Substitutions in a nanobody against a DUF1579 protein

The target was a DUF1579 domain-containing protein from Methylobacterium.

Target sequence: MSSIRERLQGRWRITETGTWDSDDLDLVEPAFIAFEPNGAGEFRFVAVVAGLDCAYSQTDVGFRFQGSDEGDEVFGEGWAEADGADTIHGEIAFWNGDETTFKARRWPRS

Starting nanobody, numbered sequentially along the chain: QLQLVESGGGLVQAGGSMRLSCAASGTGRIFAMGWHRQAPGKQRELVARIILSRTTFDDSVKGRFTISRDNTKNTVYLQMNSLKVEDTAVYYCAAETLSEEPSFDYDEYWGQGTQVTVSS

This is the structural model for those sequences.
Amino acid sequence: MSSIRERLQGRWRITETGTWDSDDLDLVEPAFIAFEPNGAGEFRFVAVVAGLDCAYSQTDVGFRFQGSDEGDEVFGEGWAEADGADTIHGEIAFWNGDETTFKARRWPRS
Amino acid sequence: QLQLVESGGGLVQAGGSMRLSCAASGTGRIFAMGWHRQAPGKQRELVARIILSRTTFDDSVKGRFTISRDNTKNTVYLQMNSLKVEDTAVYYCAAETLSEEPSFDYDEYWGQGTQVTVSS
Repeated sequence: MSSIRERLQGRWRITETGTWDSDDLDLVEPAFIAFEPNGAGEFRFVAVVAGLDCAYSQTDVGFRFQGSDEGDEVFGEGWAEADGADTIHGEIAFWNGDETTFKARRWPRS
Repeated sequence: QLQLVESGGGLVQAGGSMRLSCAASGTGRIFAMGWHRQAPGKQRELVARIILSRTTFDDSVKGRFTISRDNTKNTVYLQMNSLKVEDTAVYYCAAETLSEEPSFDYDEYWGQGTQVTVSS
């Protein structure tokens, strides 16, 4: 069985969130979250662009993030876990108090 | 650095309830908190963990234990209901913080442990 780190590596197309409608989710570009081998990562949805600093447990990845929402600085925390081979889910919580769940699928092209 | 102080343990009859508390103090952004337990002759095992709104439980305690966190006090609670003799163990609070450096693991902090004894 592959490690959670190996299972979560790569890019994941965010398909829904608890807060934003699907039309808004891809406002600027197709929404995604990505985890990189060195503990880095990024996500983009709506107008938010953020970099991640990740740590992995036995069952999930946790991360801090910092980025921009139309020029305004944003930061916060989140987590993700696998639902199976091709899907993940998690939460993203902004320090201003906004938060959302999300679901994502492997983004088929590398 | 974080220090974790557990409270609430003791003796209880089977079928009873008990609530454990763990307060964190010090510096660092706490990513997750939780509880582990170690029975005599066994390895320490995860009981419950909470990160944001997500809770995780060992199968042996699902439906009987709940976990909650008060972010304003950096305090986590374990509510244990329908206790069984098999729940007898030392219960340890744990907290996980993200490392300052890019890393693959959390920094982990542990409390001193509190004894829970369930009598028949």

All structures and outcomes described here were computed predictions for the binding interface, and none was measured.

The first trial put phenylalanine in place of Arg29, in the binder's CDR1. Predicted affinity for the target improved greatly. The arginine had rested against target Trp95 but lay close to another positive charge, target Arg64. Phenylalanine instead packed against Arg64 and Glu77 of the target, so the gain probably came from exchanging repulsion for a neutral packing surface. Although binder Arg54 lost its salt bridge to target Asp60, Phe29 was carried forward.

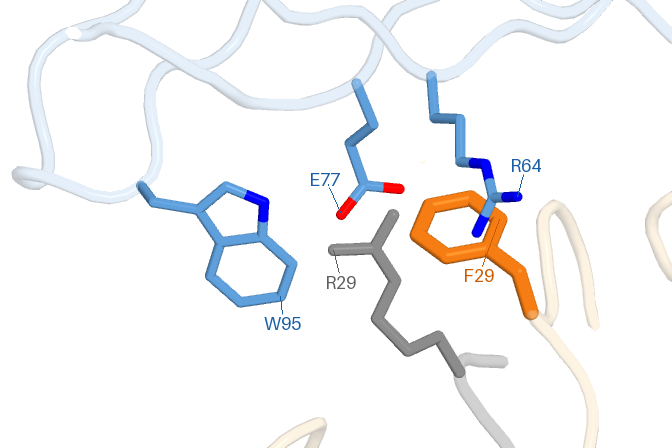
Phenylalanine (orange) in place of binder Arg29 (gray), with target Arg64, Glu77 and Trp95 in blue. Only one of the repeated predictions is pictured each time, with dashes for its possible hydrogen bonds; the text goes by what most predictions agree on, which may be fewer bonds.

Grafting proline in place of Ser99, in CDR3, onto the best design so far loosened its predicted grip. Neither residue made a lasting contact with the target. Elsewhere, binder Leu98 gained contact with target Ala55, while binder Phe31 lost target Phe63. Proline restricts the backbone and may have acted through the shape of the loop. Ser99 stayed.

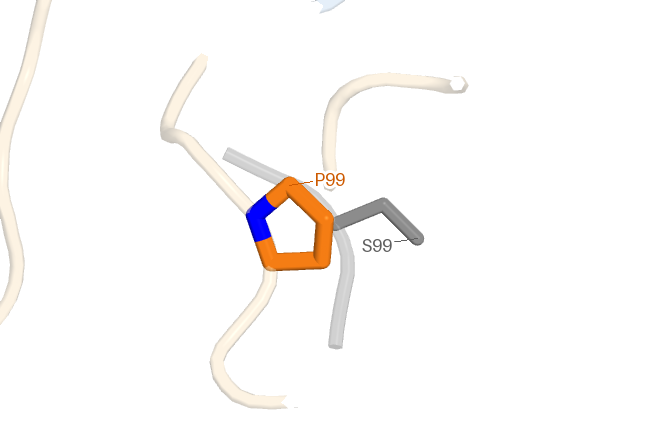
Proline in place of binder Ser99, with no target residue near enough to show.

Lysine in place of Arg54, in CDR2, was computed to be favorable for binding. Arginine had lain against target Trp79 and paired with target Glu81. Lysine preserved both interactions, added packing against Glu81 and restored the salt bridge to target Asp60. Its compact charged tip apparently fitted better between these acidic side chains. Lys54 joined Phe29 in the best design so far.

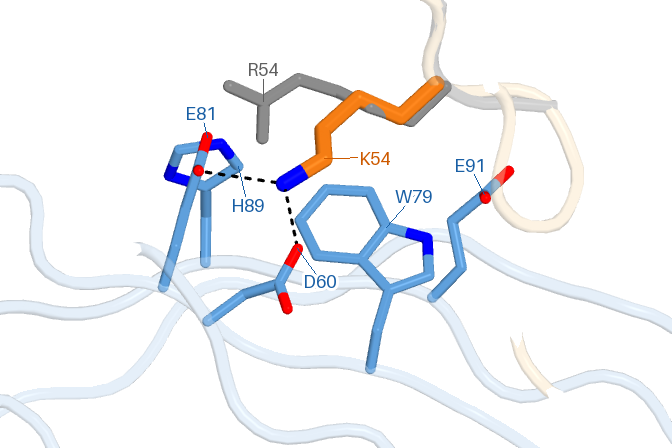
Lysine in place of binder Arg54, near target Asp60, Trp79 and Glu81.

Valine in place of Ile51 and isoleucine in place of Ser53 were modelled together in CDR2, and the pair looked like a severe downgrade. Ile51 had packed against target Trp79, and Ser53 had hydrogen-bonded to target Glu91 through both backbone and side chain. The variant could not be placed reliably on the target, so its contacts were unknown. Isoleucine cannot reproduce the bond made by a hydroxyl, but the loss could not be assigned to either substitution, and neither was kept.

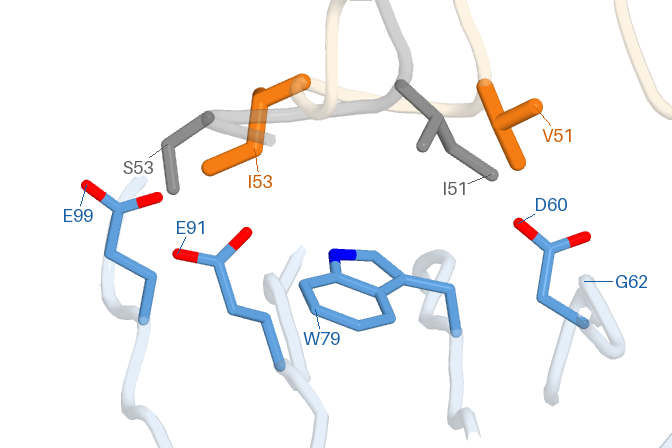
Valine in place of binder Ile51 and isoleucine in place of Ser53, near target Trp79 and Glu91.

The next trial combined tyrosine in place of Leu52 with tryptophan in place of Lys54. Predicted affinity worsened sharply. Leu52 had covered a broad patch of the target's strands, formed by Glu77, Gly78, Trp79, Glu91 and Ala93, while Lys54 had bridged target Asp60 and Glu81. No dependable binding arrangement emerged. Both replacements added bulk, and tryptophan also removed the charge needed for the salt bridges, but this trial could not separate their effects. Both were dropped.

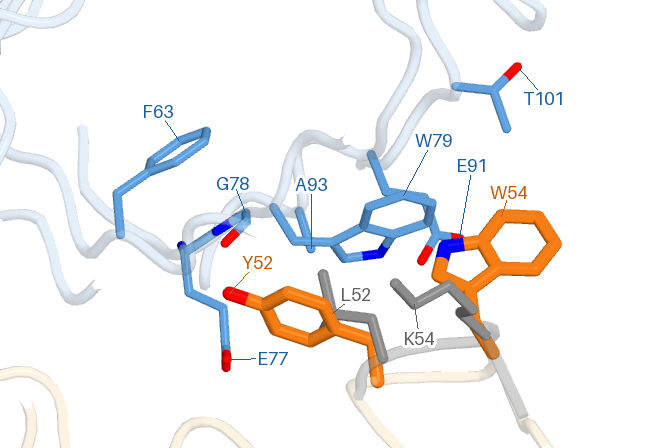
Tyrosine in place of binder Leu52 and tryptophan in place of Lys54, laid onto the earlier design's pose near target Glu77, Trp79 and Glu91.

Introducing tyrosine in place of Arg49, also in CDR2, greatly weakened the modelled hold on the target. The arginine had formed a salt bridge with Asp60 in a target loop, and with tyrosine the binder's position became uncertain. A neutral ring cannot replace an ion pair, which suggested that the charge mattered here. Arg49 was retained.

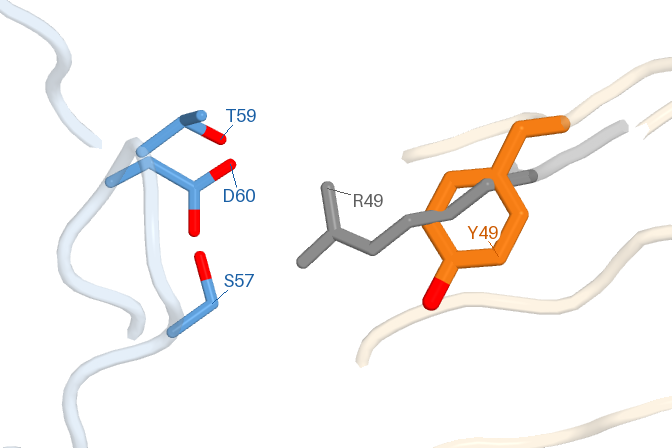
Tyrosine in place of binder Arg49, beside target Ser57, Thr59 and Asp60.

Leucine in place of Ile51, together with phenylalanine in place of Leu52, had an unfavorable predicted effect on binding. Leu51 still touched target Trp79 and also reached target Asp60. Phe52 covered most of the former leucine patch but missed target Ala93. Contacts shifted in CDR1 too, where Phe29 lost target Arg64 and Phe31 exchanged target Ala55 for Arg64 and Glu77. The pair may have altered how the whole binder was seated, and it was set aside.

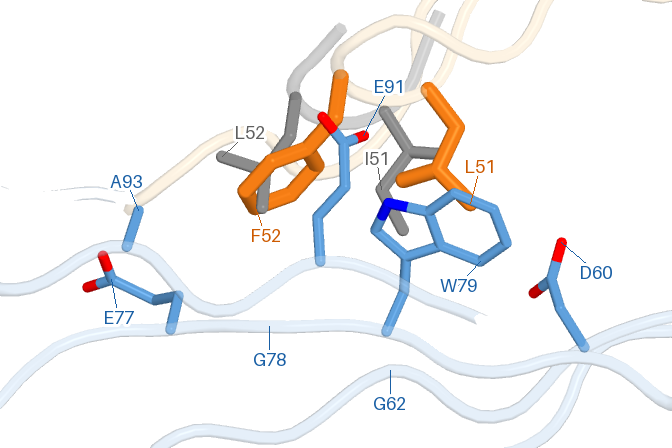
Leucine in place of binder Ile51 and phenylalanine in place of Leu52, near target Asp60, Trp79 and Ala93.

Checked in silico, tyrosine in place of Leu52 with isoleucine in place of Leu98 appeared to make a far poorer binder. Leu98, in CDR3, had packed against target Asp53, Ala55 and Arg64. Isoleucine branches closer to the backbone and might fit there differently, but the predicted complex was too uncertain to show what either new residue did. Both leucines remained.

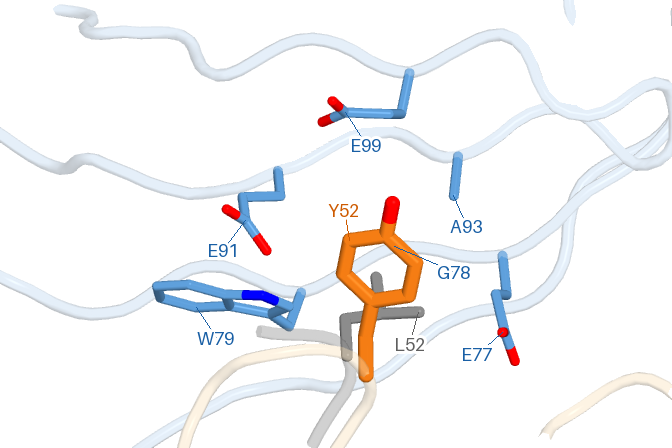
Tyrosine in place of binder Leu52 in the paired variant, near target Glu77, Trp79 and Glu91.

Tyrosine in place of Leu52 was then tried alone, and predicted affinity fell steeply. Leucine's broad contact around target Trp79 again gave way to an unreliable placement. Tyr52 was thus sufficient for a large loss, so the earlier pairs containing it said little about Trp54 or Ile98. Consistent with the phenylalanine variant, this patch seemed to suit a branched aliphatic side chain better than a ring. Leu52 stayed.

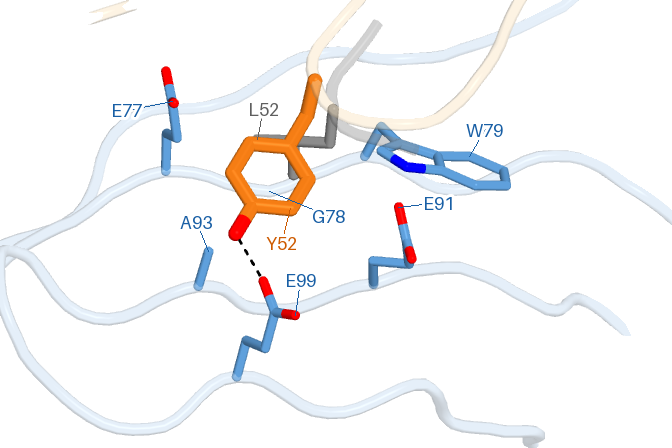
Tyrosine alone in place of binder Leu52, near target Gly78, Trp79, Glu91 and Ala93.

Building tryptophan in place of Phe31, in CDR1, into the best design so far loosened its predicted grip severely. Phenylalanine had contacted target Ala55, Gly62 and Phe63, whereas tryptophan reached only Ala55 and Gly62. In CDR3, Ser103 lost a backbone hydrogen bond to target Arg5, and Tyr106 lost contact with target Ser57. The larger ring may have propped neighboring parts of the binder away from the surface. It was not adopted.

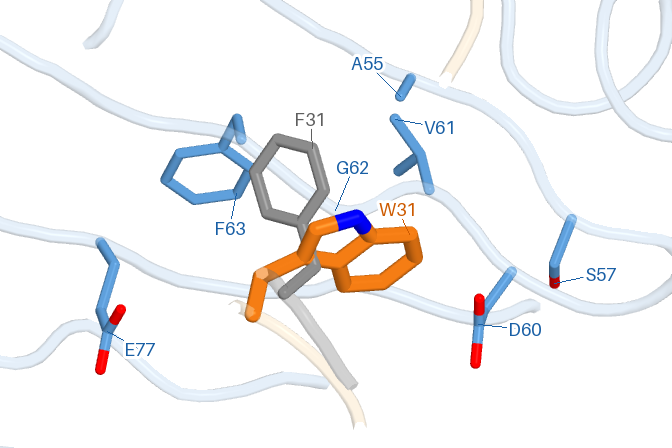
Tryptophan in place of binder Phe31, near target Ala55, Gly62 and Phe63.

For tyrosine in place of Ile51, the computed effect on binding was unfavorable. Tyrosine preserved isoleucine's contact with target Trp79, packed against target Glu77 and Gly78, and hydrogen-bonded to Glu77 and the Gly78 backbone. These added contacts did not explain the decline, although burying a polar group or accommodating a large ring can carry a cost. Ile51 was kept.

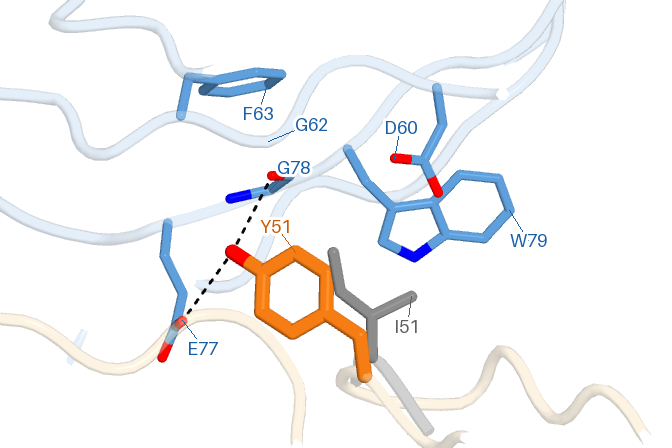
Tyrosine in place of binder Ile51, beside target Glu77, Gly78 and Trp79.

When modelled, tyrosine in place of Ser53 looked like a major downgrade. The ring lay against target Glu91 and Glu99 and hydrogen-bonded to Glu99, but serine's backbone and side-chain bonds to Glu91 disappeared. Those bonds probably anchored CDR2 in a way that the new contacts could not. The best design so far was unchanged.

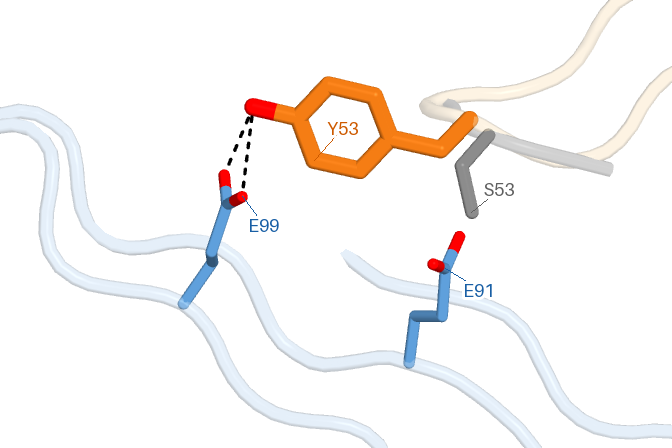
Tyrosine in place of binder Ser53, with target Glu91 and Glu99.

With arginine in place of Ser53, predicted affinity was roughly maintained. Arginine preserved the backbone hydrogen bond to target Glu91 and replaced the hydroxyl's bond with salt bridges to target Glu91 and Glu99. A large residue was therefore tolerated, apparently provided that the polar link to Glu91 survived. The salt bridges brought no clear advantage, and Ser53 remained.

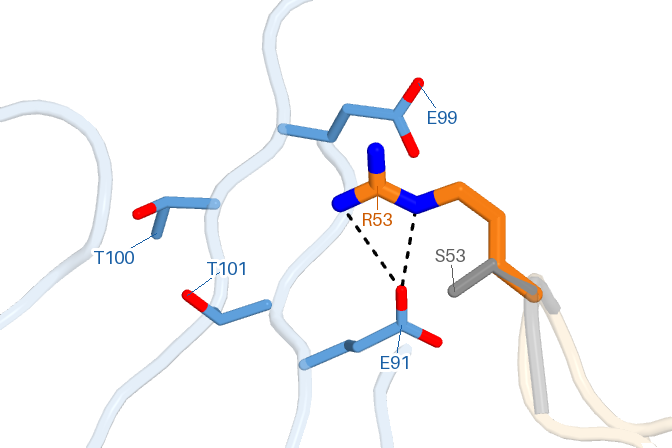
Arginine in place of binder Ser53, near target Glu91, Glu99, Thr100 and Thr101.

Grafting valine in place of Phe104, in CDR3, onto the best design so far improved its predicted grip. Phenylalanine had packed against target Asn38 and Gly39, whereas valine only grazed target Arg5. The gains lay elsewhere: binder Pro102 met target Asn38, binder Asp105 packed against target Tyr56, and binder Arg49 hydrogen-bonded to target Ser57. Although Ser103 of the binder lost its backbone bond to Arg5, the smaller side chain may have let the loop settle more favorably. Val104 was carried forward.

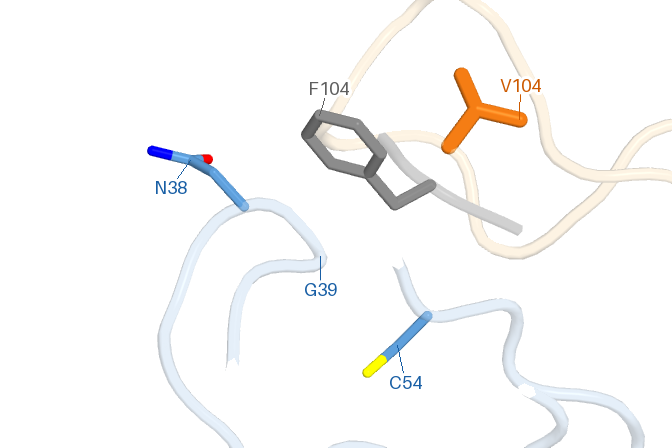
Valine in place of binder Phe104, with target Asn38, Gly39 and Cys54.

Tyrosine in place of Pro102, in the same loop, was predicted to be unfavorable for binding. Proline had rested on target Asn38, but tyrosine found no stable partner. Backbone pairing with target Tyr56 moved from binder Asp105 to Val104, and binder Arg49 lost its bond to target Ser57. Proline's rigidity may have helped to organize the loop, and it was retained.

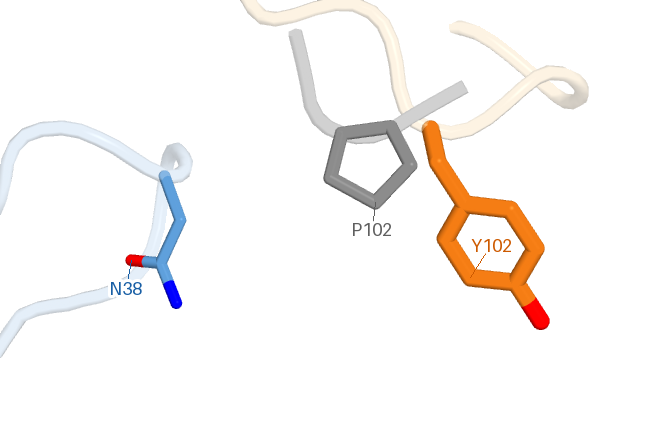
Tyrosine in place of binder Pro102, with target Asn38.

Leucine in place of Phe31 and valine in place of Tyr106 were checked together in silico and looked like an upgrade. Phe31 had by then been touching target Ala55 and Gly62, while Leu31 touched Gly62 and Phe63. Val106 preserved tyrosine's packing against target Tyr56 and Ser57, took up Ala55, and paired its backbone with that of Tyr56 as binder Asp105 lost that pairing. Binder Ile51 also gained a backbone hydrogen bond to target Trp79. Smaller side chains perhaps allowed a closer approach, though neither substitution could be credited alone. Both were kept.

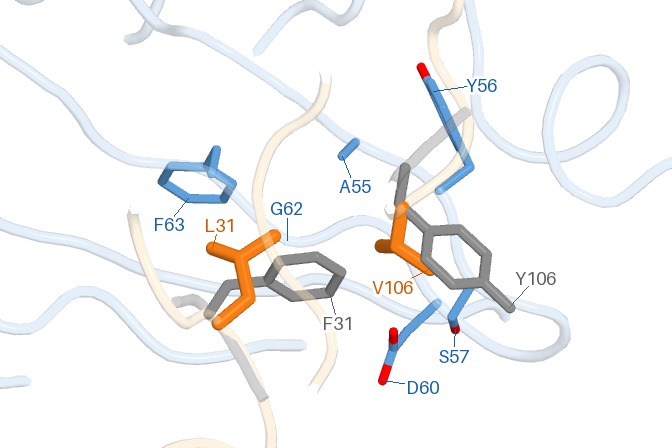
Leucine in place of binder Phe31 and valine in place of Tyr106, near target Ala55, Tyr56, Ser57, Gly62 and Phe63.

The best design overall carried Phe29, Leu31, Lys54, Val104 and Val106. Its interface was modelled with confidence, and its predicted binding ranked far above that of the start.

Final sequence: QLQLVESGGGLVQAGGSMRLSCAASGTGFILAMGWHRQAPGKQRELVARIILSKTTFDDSVKGRFTISRDNTKNTVYLQMNSLKVEDTAVYYCAAETLSEEPSVDVDEYWGQGTQVTVSS

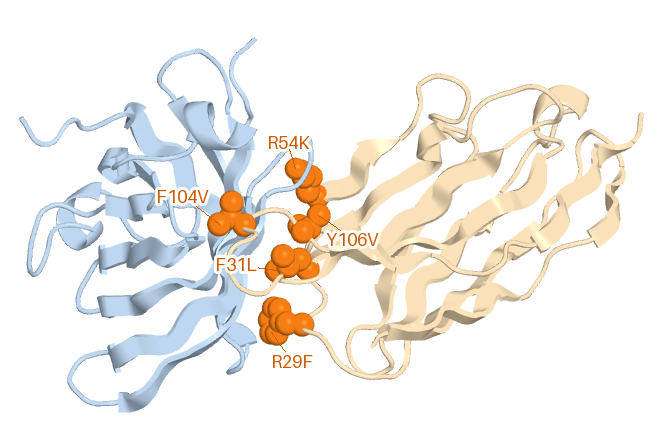
The whole final complex, with the target in pale blue, the binder in pale orange and the side chains that differ from the start as orange spheres.

Against this target, the predictions favored a CDR2 that combined aliphatic packing with well-placed polar groups. Binder Ile51 and Leu52 covered the surface around target Trp79, and Ser53 hydrogen-bonded to target Glu91, with arginine a tolerated alternative. Positive charges suited the acidic residues nearby, with binder Arg49 paired to target Asp60 and binder Lys54 to both Asp60 and Glu81.

In the other binder loops, the predictions favored a neutral ring at position 29 beside target Arg64, and leucines at 31 and 98 against the target's strands. They also favored proline at 102 and compact valines at 104 and 106, whose backbones paired with target Tyr56 while binder Asp105 formed a salt bridge with target Arg5. They argued against a positive charge at binder position 29, tryptophan at 31, proline at 99, and tyrosine at 49, 51, 52, 53 or 102.